The target is a DUF4760 domain-containing protein.

Target sequence: MGWKTSASLDYTVKITLSILAFLTLIYHMHNLENQIKTQENSNKQNLAKYTYDICADFRKPGMMEINEDIRCLIISQSDNLKSQNIHKFLAHIDDPANRKDRQAVIITLNYFESISAMALAGDLDLNIVKRLFGKLFGRYYLKFAPFILSIQQESAKSWCNFEKLALKWINEEKM

Starting binder: MKKLSDEEQEKVLRAFIGAGYYAGLADEDMFEAFLKLDDDDEKMQKLYEIAKKVNEGNPEAAEEFDKLVEELL

Predicted structure:
């Protein structure tokens, strides 16, 4: 009776402690998973807010005026962009009399390059940038590719991050 | 047939855009043609080879490129 009861109690205690240790491990693993998920959501929200704040500069009056200048340029140069007159468009942009048009293009490309470099580095939420600029990047790259490619002949890295994202999103839209 | 990576497809697209401007295509027509372009790796590679020749100033390649784009549109 005594030795059987003592051995049975020892076996029960070992099983009970093993079950408690297992349940404790599961509980801690679940809590760790929840903590990771909470931190990931907070980081996502902070990155999203920062991305929206940085991208809001494009909608400010200064950039909206520059984009209107670009729209006017595209209209005035439509014949040169639609034909084998690419050198006439490039000559227009290079003419000192048209410095305002060239500056509007360069300012916009530099802004897109900065946003693109930040997004590719993970400093902005790339999916939010795509939502805000995805189609606009494709359109501006297609319109100004003659200018971009001509500059890249002498400066191969000029606007390379903008080009990367524009090409990526044009290709993804095809799919 | 070997499927092109995203980076390889982007290189082809860049060459296509450059060739389109030398061939005198409007940006809307180039974009619409690219959207209709078959995902066939063989056609993409053929397009890349034609586009490279157009970018080098080959007039015969420019004519071939125009025909390819017209077939897409």
């Amino acid at each position: 009776m005594g030795w059987k009861t003592s051995a049975s109690l020892d076996y029960t205690v070992k099983i009970t402690l093993s079950i408690l240790a297992f349940l404790t491990l599961i509980y801690h693993m679940h809590n760790l998973e929840n903590q990771i998920k909470t931190q990931e959501n907070s980081n996502k929200q902070n990155l999203a807010k920062y991305t929206y704040d940085i991208c809001a500069d494009f909608r400010k009056p200064g950039m909206m005026e520059i984009n209107e200048d670009i729209r006017c340029l595209i209209i005035s140069q439509s014949d040169n962009l639609k034909s084998q007159n690419i050198h006439k468009f490039l000559a227009h942009i290079d003419d000192p009399a048209n410095r305002k048009d060239r500056q509007a293009v360069i300012i916009t490309l530099n802004y897109f390059e900065s946003i693109s470099a930040m997004a590719l580095a993970g400093d902005l939420d790339l999916n939010i940038v795509k939502r805000l600029f995805g189609k606009l990047f494709g359109r501006y790259y297609l319109k100004f590719a003659p200018f971009i490619l001509s500059i890249q002949q002498e400066s191969a890295k000029s606007w390379c991050n903008f080009e990367k994202l524009a090409l990526k999103w044009i290709n993804e839209e095809k799919m | 047939m070997k499927k092109l990576s995203d980076e390889e497809q982007e290189k082809v697209l860049r060459a296509f855009i450059g060739a389109g401007y030398y061939a005198g295509l409007a940006d809307e027509d180039m974009f619409e043609a690219f959207l209709k372009l078959d995902d066939d790796d063989e056609k993409m590679q053929k397009l890349y080879e034609i586009a490279k020749k157009v970018n080098e100033g080959n007039p015969e390649a420019a004519e071939e490129f125009d025909k390819l784009v017209e077939e897409l549109l």

All structures and effects on binding described here are computed predictions, not laboratory measurements.

## Variant 1

The binder's A23→K and A26→V replace alanines that graze target Q84 and K82, respectively. In this model, the pair appears to leave binding no better or worse. V26 rests against target K82, while K23 still only brushes Q84. The starting design remains the incumbent, the best so far.

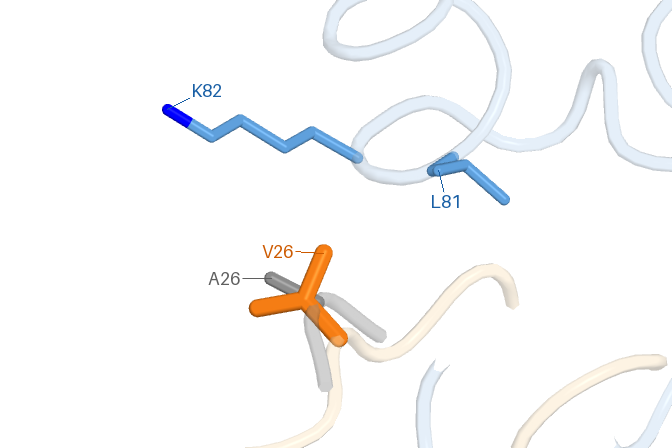
A26→V beside target L81 and K82, with the old side chain gray, the new one orange and target residues blue. Here and below, any dashes link polar atoms that lie close in one sampled model; a bond that most other predictions lack is treated as absent in the text.

## Variant 2

E10→A removes a binder glutamate that forms a salt bridge with target K164 and lies against L167 and K168; D38→E lengthens a residue skimming target K174. Set against the incumbent, the variant has inferior predicted binding. It cannot be placed reliably on the target. Losing E10's contacts is a plausible cause, but the mutations are not separated.

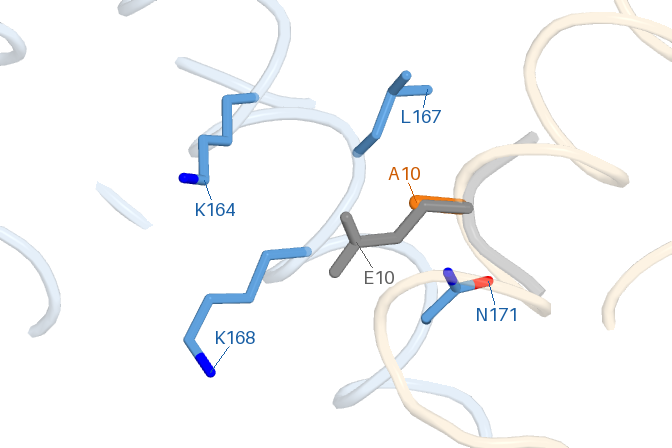
E10→A among target K164, L167, K168 and N171.

## Variant 3

R14→E and D27→L alter the binder's salt-bridge partners for target E163 and K143. R14 also hydrogen-bonds to target Q152 and touches L149 and L167, while D27 touches target L142. Given these mutations, the binder is predicted to bind worse. Its placement is uncertain, though E14 might repel target E163.

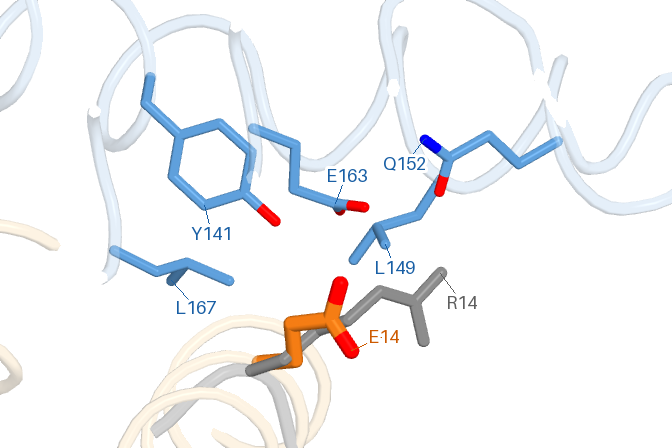
R14→E, overlaid on the earlier pose, with target Y141, L149, Q152, E163 and L167.

## Variant 4

I17→L reshapes a binder side chain nestled against target Y141 and L142, and L25→A shortens one grazing target K82. The pair renders the modelled binder less sticky toward the target. No dependable complex emerges; leucine's different branching may fit poorly, or L25 may support the binder's loop.

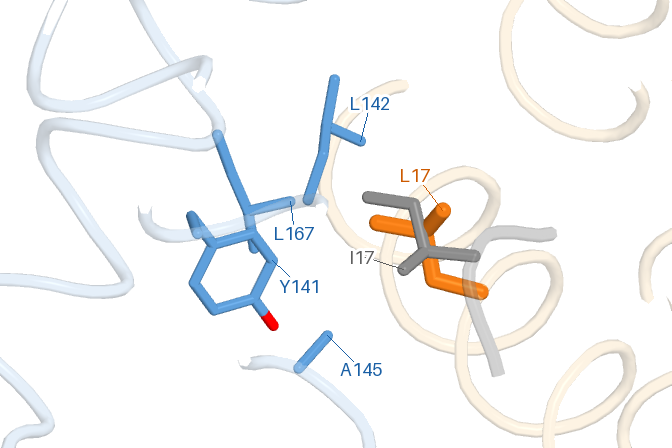
I17→L near target Y141, L142, A145 and L167.

## Variant 5

L13→F puts an aromatic ring where the binder's leucine meets target L167, I170 and N171. Binding is expected to decrease relative to the incumbent. The new contacts are uncertain, but the ring may be too bulky for this patch.

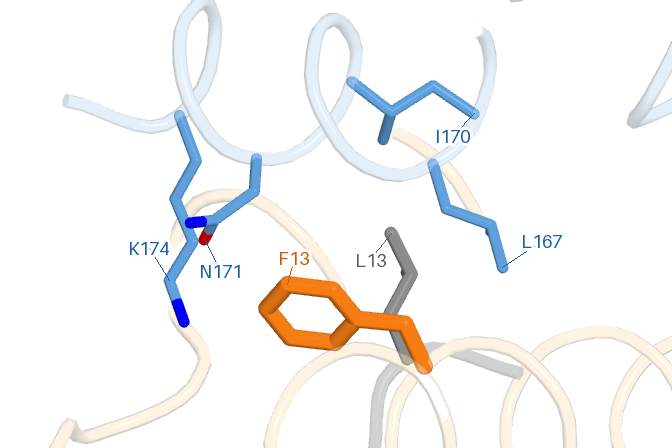
L13→F facing target L167, I170, N171 and K174.

## Variant 6

In the binder's second helix, F31→Y adds a hydroxyl to a ring touching target I170 and E173, and D38→N neutralizes a residue just reaching target K174. In this model, the pair appears to improve binding, and both mutations carry forward.

Y31 keeps target I170 and hydrogen-bonds to E173, while N38 lies against target K174 and hydrogen-bonds to it. Adding polar bonds while retaining hydrophobic contact probably helps, although neither mutation can be credited alone.

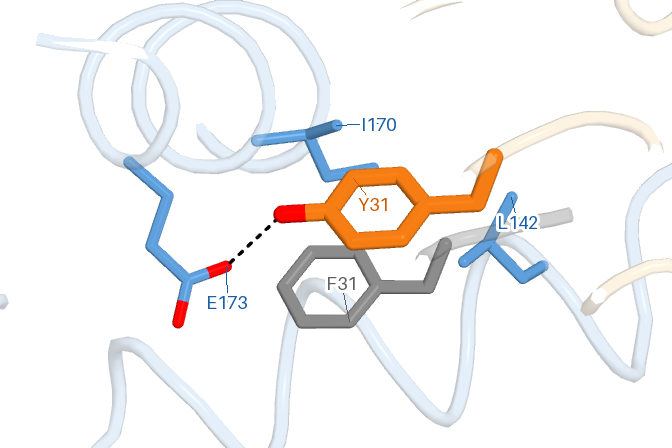
F31→Y with target L142, I170 and E173.

## Variant 7

G18→V adds a side chain where the binder's first helix scarcely reaches target L149. Compared with the incumbent, its computed binding is inferior. With no trustworthy placement, contacts cannot explain why.

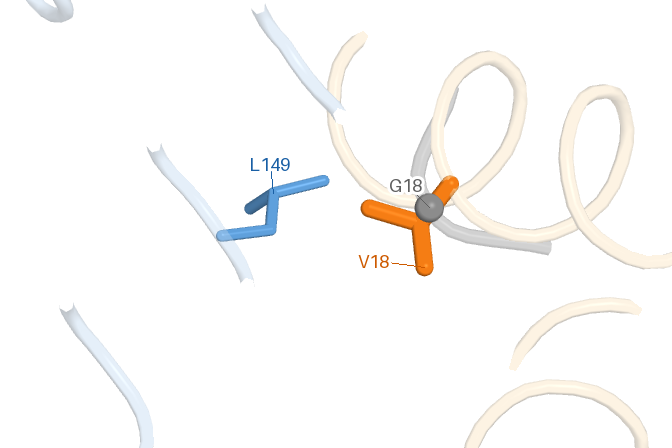
G18→V opposite target L149.

## Variant 8

E10→Y replaces the binder glutamate contacting target K164, L167 and K168, and L35→W enlarges the leucine against target K174. With both, the binder is predicted to bind far worse. The complex is unresolved; a lost salt bridge and crowding by either ring are possible causes.

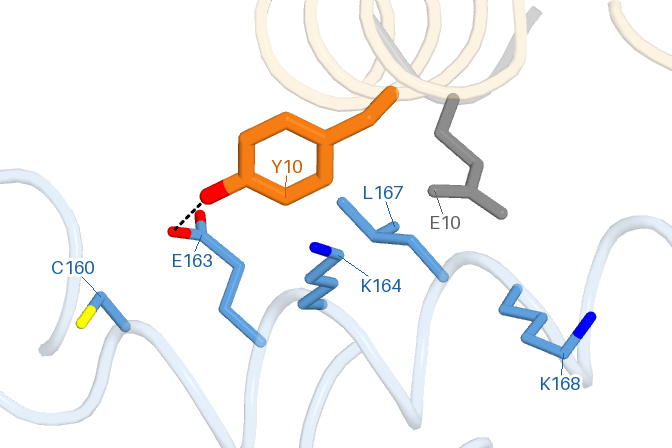
E10→Y amid target C160, E163, K164, L167 and K168.

## Variant 9

K11→E reverses a charge on the binder's first helix, at a position without consistent target contact. It renders the modelled binder far stickier, and this variant becomes the incumbent.

E11 has no steady partner either, but the binder shifts. Its L13 gains contact with target N171, its Y21 trades target I86 and P146 for S150, and its E10 loses the salt bridge to target K164. Altered electrostatics may favor this arrangement, though the contacts do not explain so large a gain.

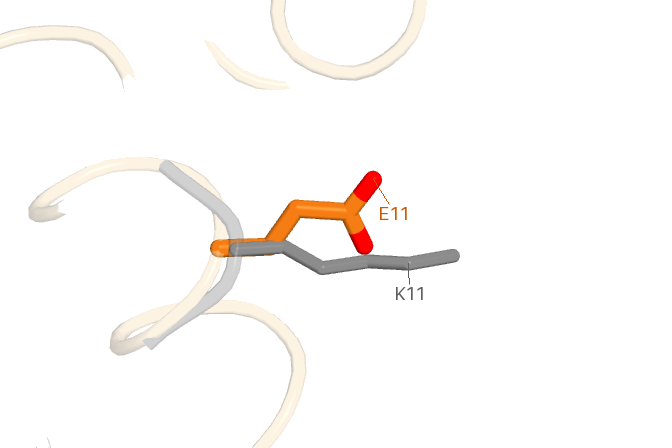
K11→E, with no target residue close enough to draw.

## Variant 10

A26→F and D27→T change binder neighbors that now sit by target S83, the first against it and the second barely in reach. Binding is expected to stay level with the incumbent, which is retained.

F26 spreads across target L81, K82 and S83, and T27 meets target L142 and A145. Other contacts form too, but binder Q9 and L13 lose packing against target N171, and binder E10 against target L167, so gains and losses may cancel.

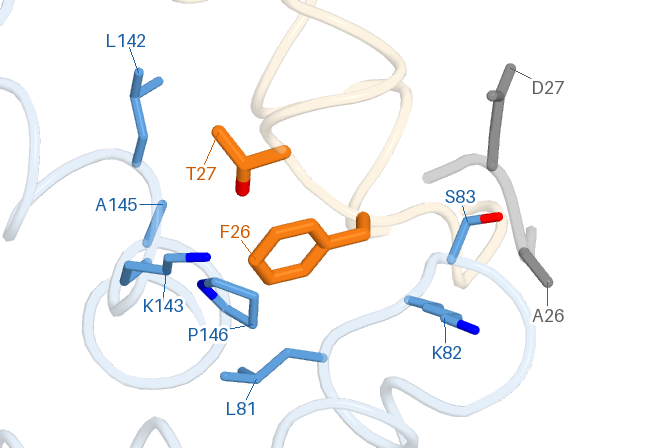
A26→F and D27→T, with the old binder overlaid on the new pose, near target L81, K82, S83, L142 and A145.

## Variant 11

G18→V returns, now alongside E11, with the binder's glycine again just brushing target L149. In this model, it appears to leave the binder better at binding, and it joins the incumbent.

V18 packs against target L149. Binder Y21, Y22 and A26 gain contacts with target P146, Q153 and K82, respectively, while binder Q9, E10 and I17 lose some packing. Only K11→E distinguishes this from variant 7, suggesting that the shifted pose lets valine make a useful hydrophobic contact.

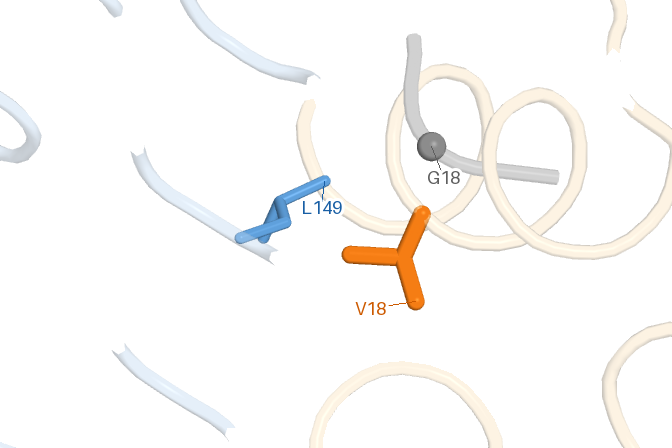
G18→V beside target L149.

## Variant 12

E28→Q removes the charge from a binder residue salt-bridged to target K143. Its predicted binding is indistinguishable from the incumbent's, so it is not kept. Q28 merely grazes target L142. The bridge seemingly adds little, as is common when water competes for charged groups.

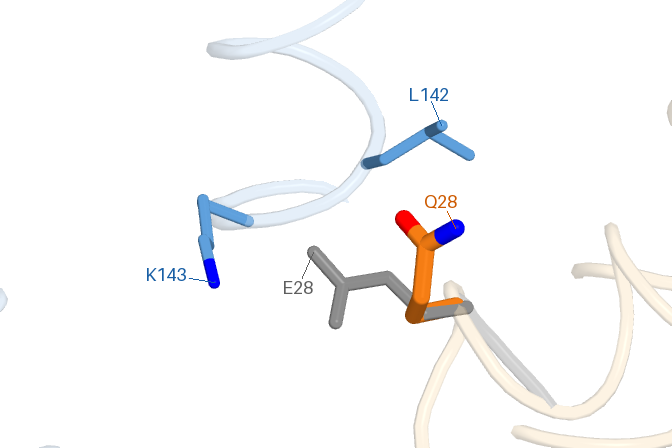
E28→Q near target L142 and K143.

## Variant 13

D27→L replaces a binder aspartate now against target L142 and P146, and L35→D replaces the leucine against target K174. Given both, the binder is expected to bind worse.

L27 touches target A145 and P146, D35 hardly reaches target K174, and binder Y22 loses its hydrogen bond to target Q153. Lysine's long hydrocarbon stem may suit leucine better than a short acid, although either mutation could be responsible.

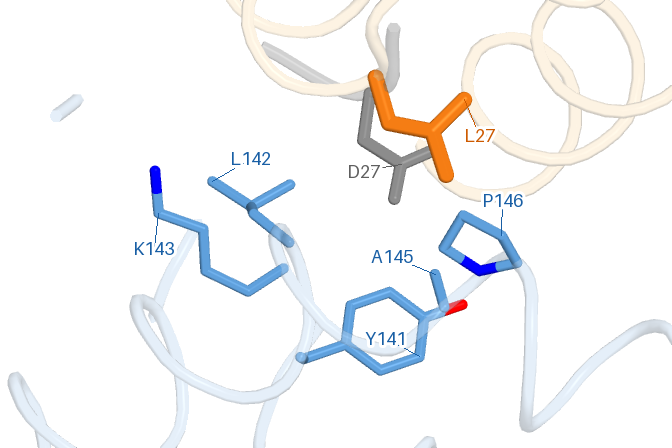
D27→L with target Y141, L142, K143, A145 and P146.

## Variant 14

L13→Y changes the binder leucine resting on target L167 and I170. It renders the modelled binder far less sticky. Y13 touches the same residues, so its partners alone do not explain the drop. Together with L13→F, it suggests that aromatic rings fit poorly here.

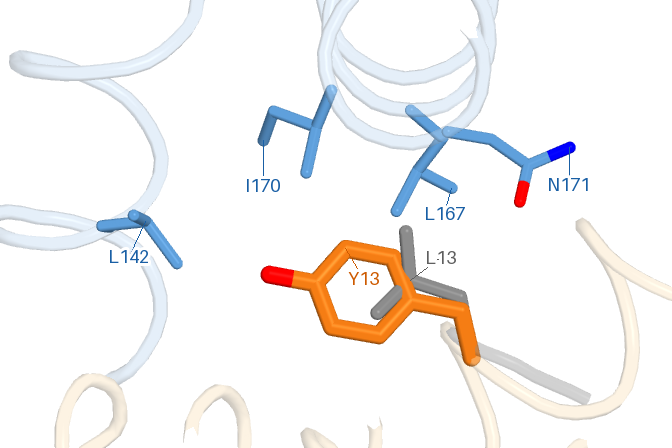
L13→Y facing target L142, L167, I170 and N171.

## Variant 15

Y21→M removes a binder ring lying across target P146, L149 and S150, while D27→Y replaces the aspartate touching target L142 and P146. Binding is expected to fall relative to the incumbent.

M21 loses target S150, and binder Y22 again loses its bond to target Q153. Y27 contacts target L142 and hydrogen-bonds to K143, apparently without compensating, though the two mutations' effects cannot be separated.

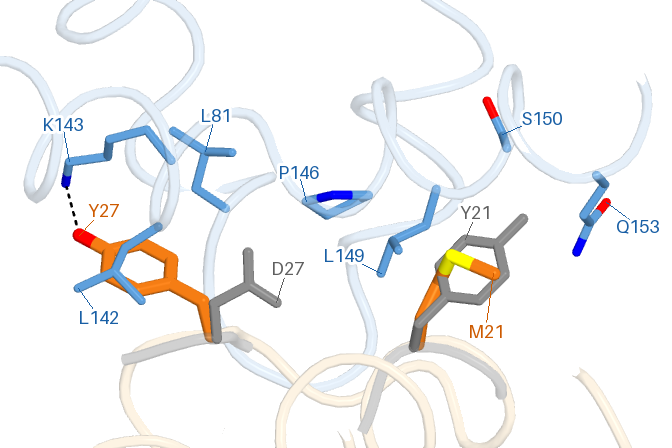
Y21→M and D27→Y near target L142, K143, P146, L149, S150 and Q153.

## What the predictions favor

The best design is variant 11, which carries K11→E, G18→V, F31→Y and D38→N and is predicted to bind far better than the start.

Final binder: MKKLSDEEQEEVLRAFIVAGYYAGLADEDMYEAFLKLNDDDEKMQKLYEIAKKVNEGNPEAAEEFDKLVEELL

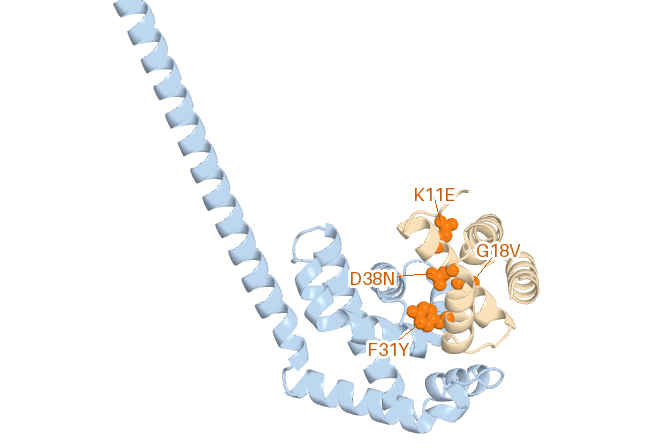
The final complex, with the target pale blue, the binder pale orange and side chains that differ from the start as orange spheres.

Along the binder's first helix, the predictions favor aliphatic side chains: L13 against target L167 and I170, I17 against target Y141, and V18 against target L149. Valine helps only once glutamate occupies binder position 11, which itself makes no steady contact. The favored design also keeps Y21's ring across target P146, L149 and S150, R14's positive charge beside target E163, and E10 against target K168 and N171.

On the binder's second helix, they favor aromatic Y31 against target L142 and I170, together with hydrophobic F34 and L35 and hydrogen-bonding N38 around target K174.

They argue most clearly against aromatic rings at binder position 13. Replacing binder E10, R14, I17, Y21 or L35 also looks risky, though that evidence comes from paired mutations. Extra bulk at binder position 26 and the salt bridge from position 28 bring no evident predicted benefit.